The binder lies across a strongly basic, mostly helical face of its target, the Plasmid stabilization system protein from Pseudomonadota. Arginines dominate this face, and a small greasy patch of phenylalanine, leucine and methionine sits at one side of it. The binder is an antibody Fv, with a heavy chain (H:) and a light chain (L:). Structures and binding outcomes here are all computed, and none is an experimental observation.

Target sequence: MAKIGFSPKSRQDLLDIGDYIAKDNRANARRFVAKLMEQCQRIGNAPMGYVSRDDLAQGLRMAALERYVIFFRVIDNTVRIERVLHGARNLPAILERDGEDSAD

Starting binder, heavy and light chains: VH: EVQLQQSGPGLVKPSQTLSLTCAISGDSINKNLLEWNWIRQSPSRGLEWLGRTYLQLSWFNDYAVSVKSRITINPDTSKNQFSLQLNSVTPEDTAVYYCARQNLGGDDEDDDPGIDVWGQGTMVTVSS VL: QAVVTQPASVSGSPGQSITISCTGTSSDVGRLNFVSWYQQHPGKAPKLIIYEVSKRASGISYRFSGSKSGNTASLTISGLQAEDEANYYCSSEDNEISFGGGTKVTVL

This is the structural model for those sequences.
């Protein structure tokens, strides 16, 4: 099983998702973030079984949970979670900006 | 089979700190769909949830407002345990204390969502 | 911080059905959410019997059923048996978990 790591942006994405849901229901927010975290762990079981999104960014792969999309890369037997984004957002634009920002 | 085994003193003097430990067997404290709770029960107050600790990006705690200023719950991942510390106790803190697992569900596990595993209970008396 | 209210006691004869209510008490913190029911026999820890309002925990008899209408959840025990004599607690969850005061069920 590959180890799971979280980029700084993906950490902030998870906090923002939790805060957004908590406006209406704090118990739902905690449960949904827990489900997102569990889905991220499942990626480590078979990361290469998830769809490639090289069309959005080189080496990018994607998993989904409900209306959210989890973007990740596989680096030296480690899964790095890059972003966790609501599927209705402008994903190509967000990921293009990430490519310009990331250096390491 | 998941079991929660509690340990700690059953008698605590007023103004001191109540400390209990809950050891987990048959499961891991490091699971995102599981949360680790302390609940107490007394004849006058019934069942009272005190707080939880759980792992997402880091360890988080939620505490009942009624005890928030006095309570600390800590995970010990190396020992697969979690603890309760309740400061400045009074006789009103006398109760049976339970540790408990809350399952959030969401996969093919046999466990039911809810507080599905309870420790054996520890009677704690606060008396001089 | 949800505050939930249960009757102190309910009784019935063997074979009858009984219902225990669980009601939220204030508009802001009294809304029932993620309702569960627990059975507790004397000297034992509580046991989960119903979760998510109406779903039976594993191994729980079909004689136990749960429902919710408005701000009141109900636990119904049909075909009442001697072993059903226990205390029953509902819970609701917002940021905290709130338990009802418990209902003692007596089998006559």
């Amino acid at each position: 099983m590959a180890k799971i790591g979280f980029s700084p942006k993906s950490r902030q994405d998870l906090l923002d998702i939790g805060d957004y849901i908590a406006k209406d229901n704090r118990a739902n927010a905690r449960r949904f973030v827990a489900k997102l975290m569990e889905q991220c762990q499942r990626i480590g079981n078979a990361p290469m079984g998830y769809v490639s999104r090289d069309d959005l960014a080189q080496g990018l792969r994607m998993a989904a949970l409900e209306r959210y999309v989890i973007f990740f890369r596989v680096i030296d037997n480690t899964v790095r979670i890059e972003r966790v984004l609501h599927g209705a957002r402008n994903l190509p634009a967000i990921l293009e900006r990430d490519g310009e920002d990331s250096a390491d | 089979e998941v079991q929660l085994q509690q340990s700690g003193p059953g008698l605590v003097k007023p103004s001191q700190t109540l400390s209990l430990t809950c050891a987990i067997s048959g499961d891991s404290i490091n699971k995102n769909l599981l949360e680790w709770n302390w609940i107490r029960q007394s004849p006058s107050r019934g069942l009272e949830w005190l707080g939880r600790t759980y792992l997402q990006l880091s360890w988080f705690n939620d505490y009942a407002v009624s005890v928030k200023s006095r309570i600390t719950i800590n995970p010990d991942t190396s020992k697969n345990q979690f603890s309760l510390q309740l400061n400045s106790v009074t006789p009103e803190d006398t109760a049976v204390y339970y540790c408990a697992r809350q399952n959030l569900g969401g996969d093919d596990e046999d466990d039911d969502p809810g507080i599905d595993v309870w420790g054996q209970g520890t009677m704690v008396t606060v008396s001089s | 911080q949800a505050v939930v209210t249960q009757p102190a006691s309910v009784s019935g004869s063997p074979g009858q059905s009984i219902t225990i209510s669980c009601t939220g008490t204030s508009s802001d913190v009294g809304r029932l959410n993620f309702v569960s029911w627990y059975q507790q026999h004397p000297g034992k820890a509580p046991k989960l019997i119903i979760y998510e309002v109406s779903k039976r925990a594993s191994g729980i008899s079909y004689r136990f059923s749960g429902s919710k209408s408005g701000n009141t959840a109900s636990l119904t025990i049909s075909g009442l048996q001697a072993e059903d004599e226990a205390n029953y607690y509902c819970s609701s969850e917002d940021n905290e978990i709130s338990f009802g005061g418990g209902t003692k069920v007596t089998v006559l």

Residues are numbered sequentially along each chain as shown, not by an antibody scheme. Residues without a prefix belong to the target.

In the starting model, the heavy chain covers the greasy patch: H:Leu57 in CDR-H2 packs against Phe6, Arg11, Leu14 and Met37. In CDR-H1, H:Leu33 packs on Ala34, Lys35 and Glu38, while H:Asn32 touches only Met37. Acidic side chains meet the arginines: H:Glu35 pairs with Arg30, H:Asp107 with Arg42, and L:Glu93 with both Arg30 and Arg31. L:Phe34 lies over Ala27, Asn28 and Arg31, and L:Asn95 rests on Arg26. H:Arg52 is an oddity, packing on Arg30 despite carrying the same charge.

Each trial below is compared with the parent sequence, meaning the best design so far. A mutation is carried forward only if its trial gives a new parent.

## Trial 1: H:Asn32Pro

The H:Asn32Pro variant, modelled in complex with the target, is seemingly a weaker binder than the parent sequence. Position 32 is in CDR-H1, beside the target helix that carries Met37. Asparagine touches Met37 alone, whereas proline also reaches Glu38 and Gln41. The wider contact does not bring better predicted binding. One possible reason is that proline stiffens the loop's backbone. The parent sequence stays as it is.

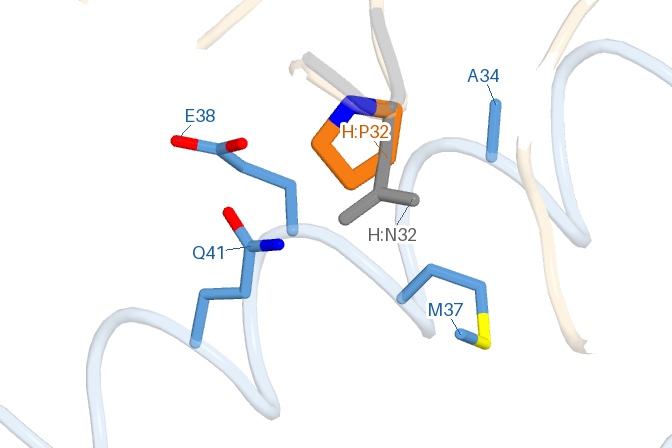
The H:Asn32Pro mutation, with the old side chain in gray, the new one in orange and the target's Ala34, Met37, Glu38 and Gln41 in blue. Each close-up shows one of several predicted models, with close polar atoms joined by dashes; some don't hold up in repeat predictions, and the text doesn't count them.

## Trial 2: H:Asn32Tyr

Carrying H:Asn32Tyr, the binder is probably stronger than the parent sequence. Tyrosine packs on Met37, Glu38 and Gln41, the same three residues that proline reaches, so the list of neighbors alone does not explain the result. The likely difference is the side chain itself: a broad aromatic ring to lie on Met37, with a polar hydroxyl that is at ease near Glu38 and Gln41. This variant becomes the parent sequence, and H:Tyr32 is carried forward.

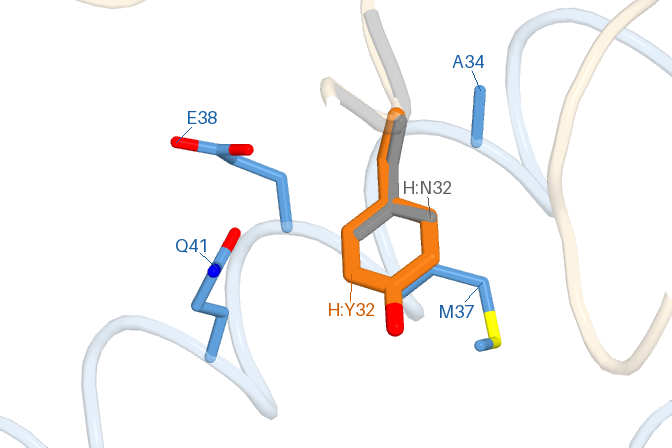
The H:Asn32Tyr mutation beside the target's Ala34, Met37, Glu38 and Gln41.

## Trial 3: H:Tyr32Ile, H:Arg52Glu, H:Leu104Trp and L:Asn95Tyr

With H:Tyr32Ile, H:Arg52Glu, H:Leu104Trp and L:Asn95Tyr together, the predicted hold of the binder on the target loosens greatly. The model places the binder differently. H:Ile32 now packs on Ile75, and its backbone hydrogen-bonds to Arg80. H:Glu52 and H:Trp104 make only marginal contacts, the former near Pro8 and the latter around Phe6, Arg11 and Thr78. L:Tyr95 leaves Arg26 and packs on Gln12, Leu15 and Asp16, with hydrogen bonds to Asp16 and Asp19. The original arrangement is gone, so the loss cannot be assigned to any one mutation. None is kept.

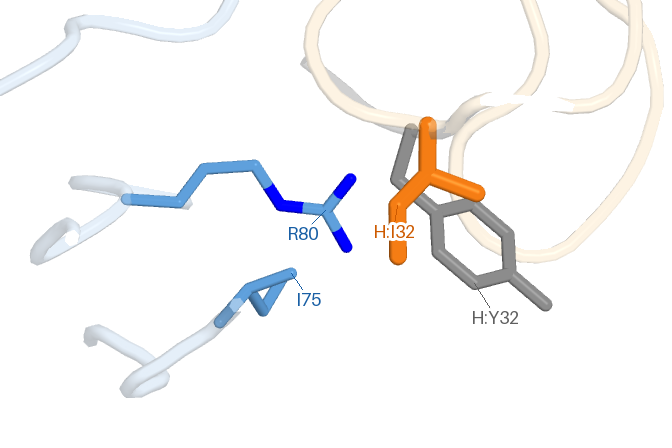
The H:Tyr32Ile mutation in its new pose, with the old binder laid over it and the target's Ile75 and Arg80 shown.

## Trial 4: H:Tyr32Lys, H:Gln56Phe, H:Leu104Met and L:Glu93Met

Tried H:Tyr32Lys, H:Gln56Phe, H:Leu104Met and L:Glu93Met; binding to the target drops sharply, per model. The prediction settles on no reliable placement, so the new side chains have no contacts worth reading. In the parent sequence, H:Gln56 packs on Val33 and its side chain hydrogen-bonds to the backbone of Arg30, while L:Glu93 pairs with Arg30 and Arg31. Replacing that glutamate with uncharged methionine removes a natural partner for two arginines, which may contribute, but the four changes are not separated. The parent sequence stands.

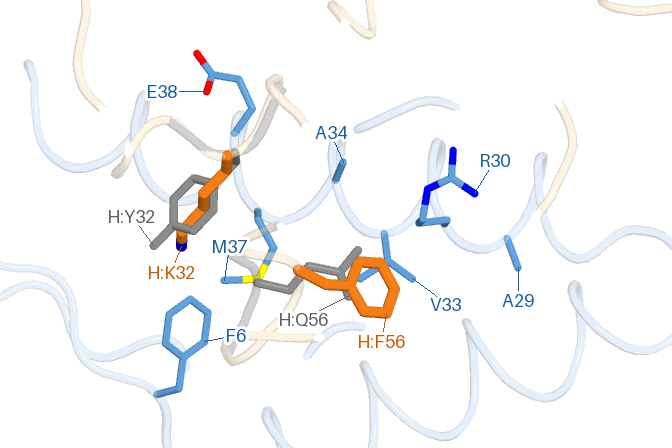
The H:Gln56Phe and H:Tyr32Lys mutations laid onto the parent's pose, near the target's Arg30, Val33, Met37 and Glu38.

## Trial 5: H:Tyr32Val

Binding was evaluated for H:Tyr32Val, which is predicted to hurt binding. Valine still packs on Met37, Glu38 and Gln41, exactly the residues that tyrosine touches. What changes is the size and character of the side chain, since valine is small and has neither ring nor hydroxyl. It probably covers less of the surface while touching the same neighbors. H:Tyr32 remains in the parent sequence.

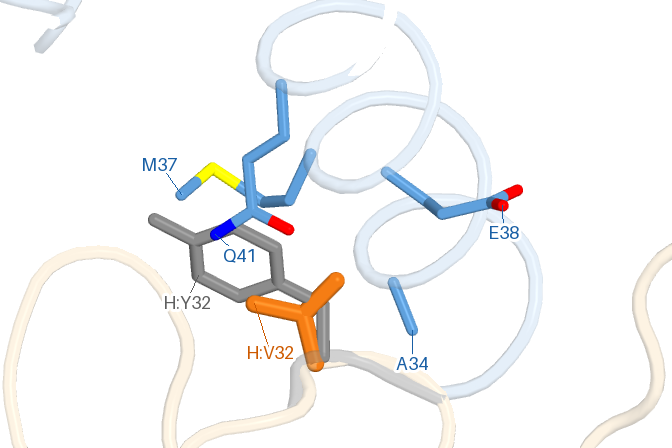
The H:Tyr32Val mutation beside the target's Ala34, Met37, Glu38 and Gln41.

## Trial 6: H:Tyr32Leu, H:Gln56Tyr, H:Trp59Phe and L:Phe34Asn

The predicted binding call for H:Tyr32Leu, H:Gln56Tyr, H:Trp59Phe and L:Phe34Asn against the target is a large loss. H:Leu32 keeps Met37 and Glu38 but not Gln41. H:Tyr56 packs on Arg30 and Val33 without the former hydrogen bond to the backbone of Arg30. Position 59 in CDR-H2 has no steady target contact before or after. L:Asn34 in CDR-L1 loses everything that L:Phe34 touched. Nearby, H:Glu35 and H:Arg52 no longer pack on Arg30, and H:Leu57 no longer packs on Phe6. A new hydrogen bond from the backbone of H:Leu104 to Arg31 seems not to compensate. Which mutation costs most remains open, and none is carried forward.

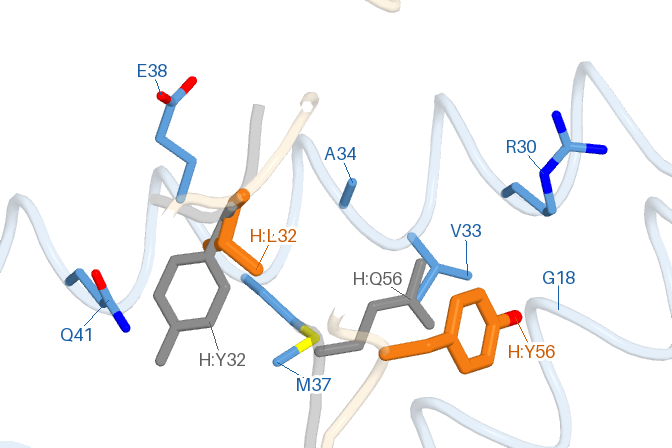
The H:Tyr32Leu and H:Gln56Tyr mutations near the target's Arg30, Val33, Met37 and Glu38.

## Trial 7: H:Gln56Met, H:Leu104Ile, L:Glu93Tyr and L:Asn95Ser

The variant with H:Gln56Met, H:Leu104Ile, L:Glu93Tyr and L:Asn95Ser, modelled in complex with the target, is seemingly a far weaker binder. H:Met56 packs on Arg30, Val33 and Ala34 but gives up the hydrogen bond to the backbone of Arg30. H:Ile104 packs on Arg30, and its backbone hydrogen-bonds to Arg31. L:Ser95 hydrogen-bonds to Arg26. L:Tyr93 still packs on Ala27 but has no charge to pair with Arg30 and Arg31. L:Glu52 picks up a salt bridge with Arg31, which replaces only part of that pairing. The lost charge at L:93 is a plausible contributor, though not an isolated one. The parent sequence is unchanged.

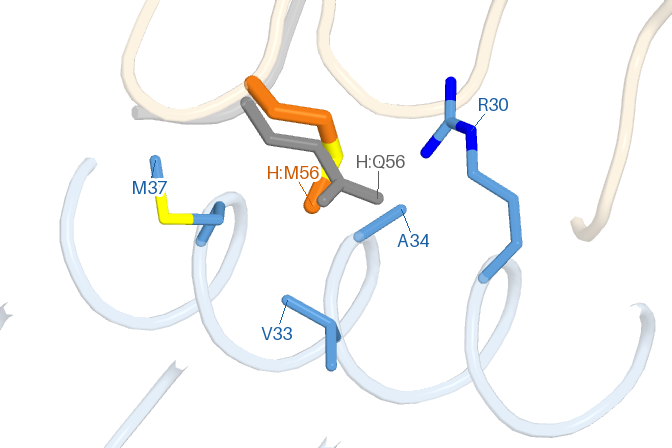
The H:Gln56Met mutation beside the target's Arg30, Val33, Ala34 and Met37.

## Trial 8: H:Glu35Asp

Carrying H:Glu35Asp, the binder is probably much weaker than the parent sequence. Aspartate keeps the negative charge and forms salt bridges with both Arg26 and Arg30, yet it no longer packs on Arg30. Its surroundings change too: H:Arg52 loses its packing on Arg30, H:Gln56 loses its hydrogen bond to that residue's backbone, and H:Leu104 gains packing there. Aspartate is one carbon shorter than glutamate, so it probably cannot offer the same charge and packing together. H:Glu35 stays.

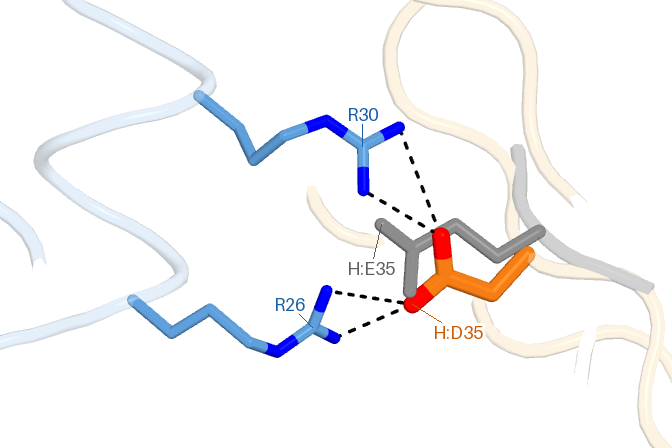
The H:Glu35Asp mutation with the old binder laid onto the new pose, near the target's Arg26 and Arg30.

## Trial 9: L:Asn95Gln

With L:Asn95Gln, the predicted hold of the binder on the target is essentially unchanged. This CDR-L3 residue sits on Arg26. Glutamine keeps the packing and adds a hydrogen bond to the same arginine. Both side chains are polar and uncharged, so the swap probably alters little in how the position meets a positive charge. With no predicted gain, L:Asn95 remains in the parent sequence.

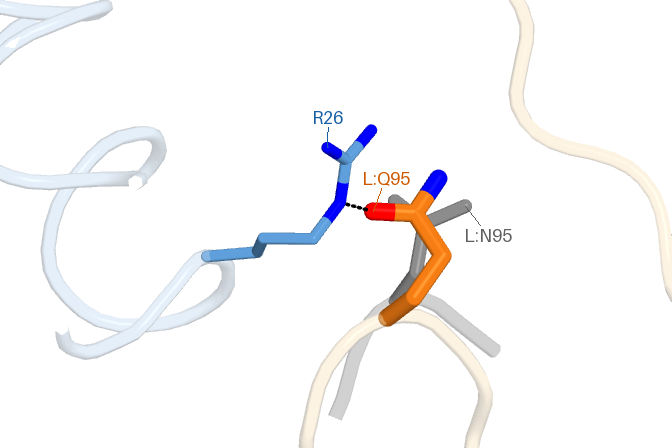
The L:Asn95Gln mutation beside the target's Arg26.

## Trial 10: H:Tyr32Gln

Tried H:Tyr32Gln; binding to the target drops sharply, per model. Glutamine packs on Met37 and Glu38 but loses Gln41. It is polar, as the hydroxyl of tyrosine is, but it has no ring to spread over Met37. That missing aromatic surface is the likeliest cost. The parent sequence keeps its tyrosine.

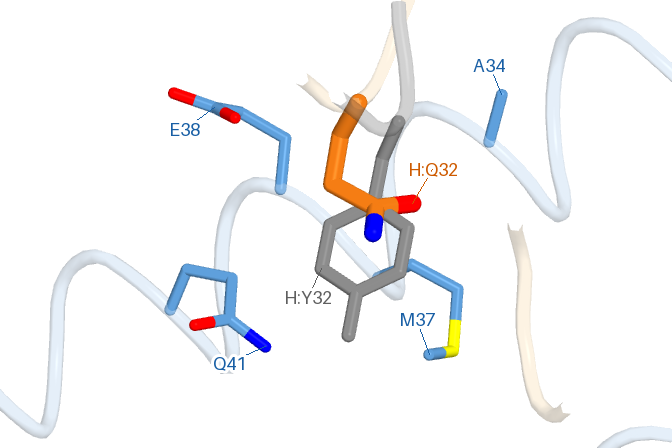
The H:Tyr32Gln mutation beside the target's Ala34, Met37, Glu38 and Gln41.

## Trial 11: H:Gln102Trp

Binding was evaluated for H:Gln102Trp, which is predicted to hurt binding badly. H:Gln102, in CDR-H3, only grazes Arg30 and Arg31, and tryptophan makes no steady contact at all. The changes appear around it: H:Leu33 no longer packs on Lys35, H:Gln56 loses its hydrogen bond to the backbone of Arg30, and L:Glu93 loses its salt bridge with Arg31, although L:Glu52 gains one there. The much bulkier side chain may disturb its neighbors without earning contacts of its own. It is not kept.

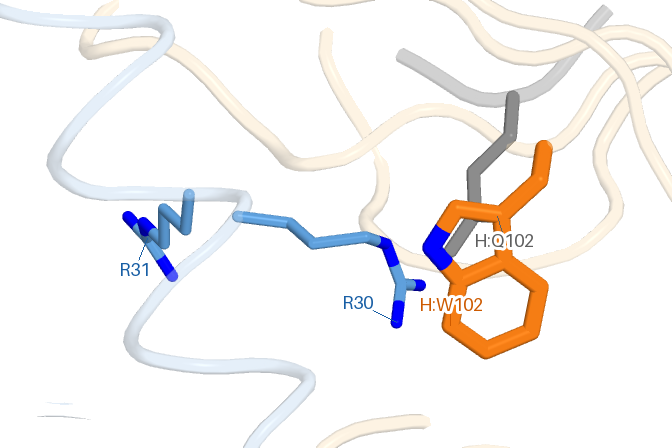
The H:Gln102Trp mutation near the target's Arg30 and Arg31.

## Trial 12: L:Phe34Val

The predicted binding call for L:Phe34Val against the target is no clear change. Valine is too small to keep the packing on Ala27, Asn28 and Arg31. Two other contacts go as well: the hydrogen bond from H:Gln56 to the backbone of Arg30, and the salt bridge between L:Glu93 and Arg31. In exchange, the backbone of H:Leu104 hydrogen-bonds to Arg31, and L:Asp94 forms hydrogen bonds to the backbones of Arg26 and Ala27. These gains may offset the losses. L:Phe34 stays in the parent sequence.

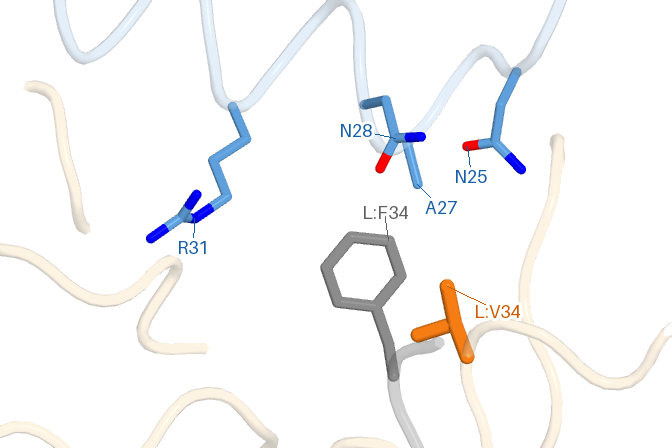
The L:Phe34Val mutation near the target's Asn25, Ala27, Asn28 and Arg31.

## Trial 13: H:Leu57Phe

The H:Leu57Phe variant, modelled in complex with the target, is seemingly no different as a binder. Phenylalanine keeps Phe6, Arg11 and Leu14 and exchanges Met37 for Leu15. H:Gln56 moves onto Met37, and H:Phe60 onto Leu15. Against that, H:Tyr32 loses Gln41, H:Leu33 loses Lys35, and H:Gln56 gives up its hydrogen bond to the backbone of Arg30. One greasy side chain replaces another on a greasy patch, which probably explains the even result. H:Leu57 is retained.

## Trial 14: H:Leu57Tyr

Carrying H:Leu57Tyr, the binder is probably no different from the parent sequence. Tyrosine packs on Phe6, Arg11, Leu14 and Leu15, just as phenylalanine does. Here the salt bridge between H:Asp107 and Arg42 disappears, along with the packing of H:Leu33 on Lys35 and the hydrogen bond from H:Gln56 to the backbone of Arg30. The patch seems to accept an aromatic ring with or without a hydroxyl. The parent sequence does not change.

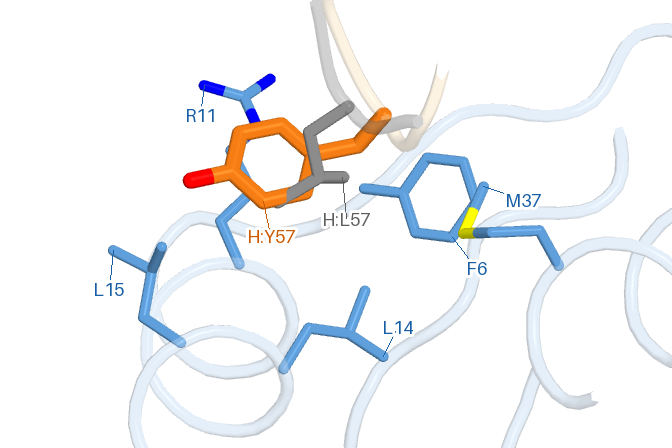
The H:Leu57Tyr mutation beside the target's Phe6, Arg11, Leu14, Leu15 and Met37.

## Trial 15: H:Tyr32Lys

With H:Tyr32Lys alone, the predicted hold of the binder on the target loosens greatly. Lysine packs only on Met37, losing Glu38 and Gln41, and no salt bridge with Glu38 appears. A flexible, charged chain is probably a poor replacement for a ring lying on methionine. H:Tyr32 is kept once more.

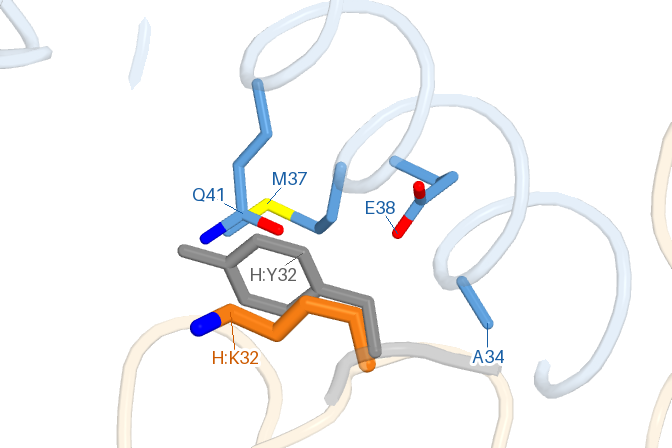
The H:Tyr32Lys mutation beside the target's Ala34, Met37, Glu38 and Gln41.

## Trial 16: H:Tyr32Ile, H:Leu33Phe, H:Leu57Gln and L:Asn33Lys

Tried H:Tyr32Ile, H:Leu33Phe, H:Leu57Gln and L:Asn33Lys; binding to the target drops sharply, per model. The prediction again yields no dependable placement, so the new contacts are unknown. In the parent sequence, H:Leu57 covers the greasy patch and H:Leu33 packs on Ala34, Lys35 and Glu38, while L:Asn33 has no steady contact. Polar glutamine is a doubtful match for the greasy patch, but its share of the loss cannot be separated. Nothing is carried forward.

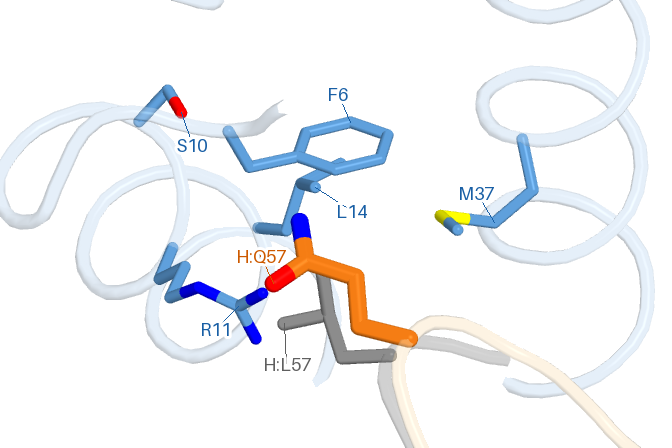
The H:Leu57Gln mutation laid onto the parent's pose, near the target's Phe6, Ser10, Arg11, Leu14 and Met37.

## Trial 17: H:Tyr32Trp

Binding was evaluated for H:Tyr32Trp, which is predicted to hurt binding badly. Tryptophan is aromatic and packs on Met37 and Glu38, but not on Gln41. H:Gln56 gains packing on Met37, and H:Asp107 loses its salt bridge with Arg42. That bridge is also missing in the H:Leu57Tyr model, where predicted binding holds level, so its loss alone is a weak explanation. The larger ring system may simply fit less well here. H:Tyr32 stays.

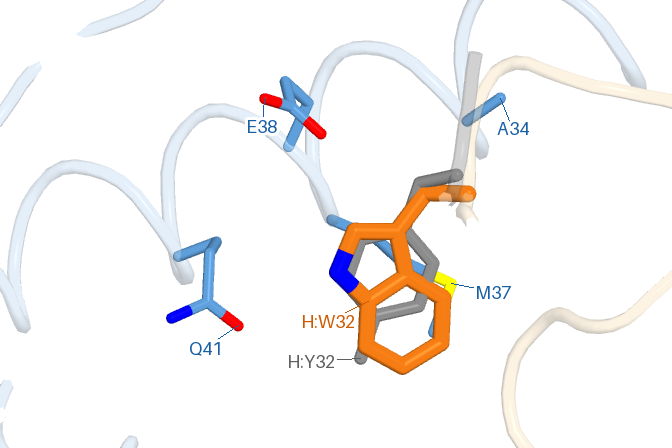
The H:Tyr32Trp mutation beside the target's Ala34, Met37, Glu38 and Gln41.

## Trial 18: H:Gln56Arg, H:Pro113Ala, L:Phe34Tyr and L:Asn95Asp

The predicted binding call for H:Gln56Arg, H:Pro113Ala, L:Phe34Tyr and L:Asn95Asp against the target is a gain. L:Asp95 adds a salt bridge to its packing on Arg26. L:Tyr34 keeps all the packing of phenylalanine and adds a hydrogen bond to Asn28, and the unmutated L:Asn33 gains one to Asn25. H:Arg56 keeps the hydrogen bond to the backbone of Arg30 and packs on Val33, Ala34 and Met37, although its charge sits close to that of Arg30. H:Pro113Ala, in CDR-H3, touches nothing steadily in either form. The new opposite charge facing Arg26 is a likely contributor, but the trial does not divide the credit. All four mutations enter the parent sequence.

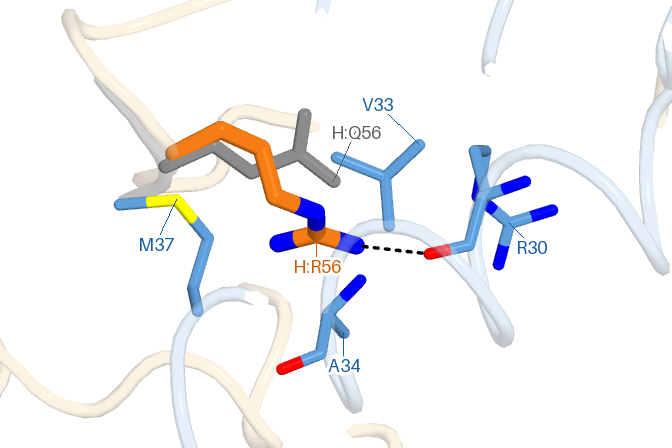
The H:Gln56Arg mutation beside the target's Arg30, Val33, Ala34 and Met37.

## The final design

The last parent sequence is the best design overall, and it is predicted to bind far better than the starting one. It carries H:Asn32Tyr, H:Gln56Arg, H:Pro113Ala, L:Phe34Tyr and L:Asn95Asp.

Final binder, heavy and light chains: VH: EVQLQQSGPGLVKPSQTLSLTCAISGDSINKYLLEWNWIRQSPSRGLEWLGRTYLRLSWFNDYAVSVKSRITINPDTSKNQFSLQLNSVTPEDTAVYYCARQNLGGDDEDDDAGIDVWGQGTMVTVSS VL: QAVVTQPASVSGSPGQSITISCTGTSSDVGRLNYVSWYQQHPGKAPKLIIYEVSKRASGISYRFSGSKSGNTASLTISGLQAEDEANYYCSSEDDEISFGGGTKVTVL

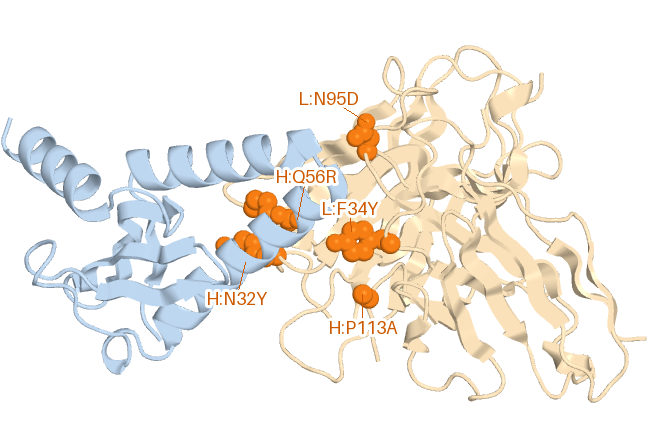
The whole final complex, with the target in pale blue, the binder in pale orange and the side chains that differ from the start as orange spheres.

## What this target wants from a binder

The predictions favor a binder that sets acids against the arginines and greasy or aromatic side chains against the patch around Met37. H:32 is the most thoroughly tested position, and it favors tyrosine. Proline, valine, glutamine, lysine and tryptophan all do worse there as single mutations, so neither touching the right neighbors nor being aromatic is enough.

H:35 favors glutamate, whose length matters as well as its charge, since aspartate is predicted to be much weaker. L:93 probably also wants its glutamate for Arg30 and Arg31, though it is replaced only in company. At L:95, asparagine and glutamine are interchangeable, and aspartate appears in the best design with a salt bridge to Arg26.

H:57 needs a side chain that suits the greasy patch, and leucine, phenylalanine and tyrosine serve about equally. L:34 tolerates valine, while tyrosine keeps the packing and adds a polar contact within the winning group. H:56 accepts arginine in that same group, despite Arg30 nearby, so a like charge is not always disqualifying.

The predictions advise against shortening H:Glu35, placing a bulky tryptophan at H:102, or exchanging H:Tyr32. They also give reason for caution about removing acids that face arginines, though that lesson rests partly on combined mutations.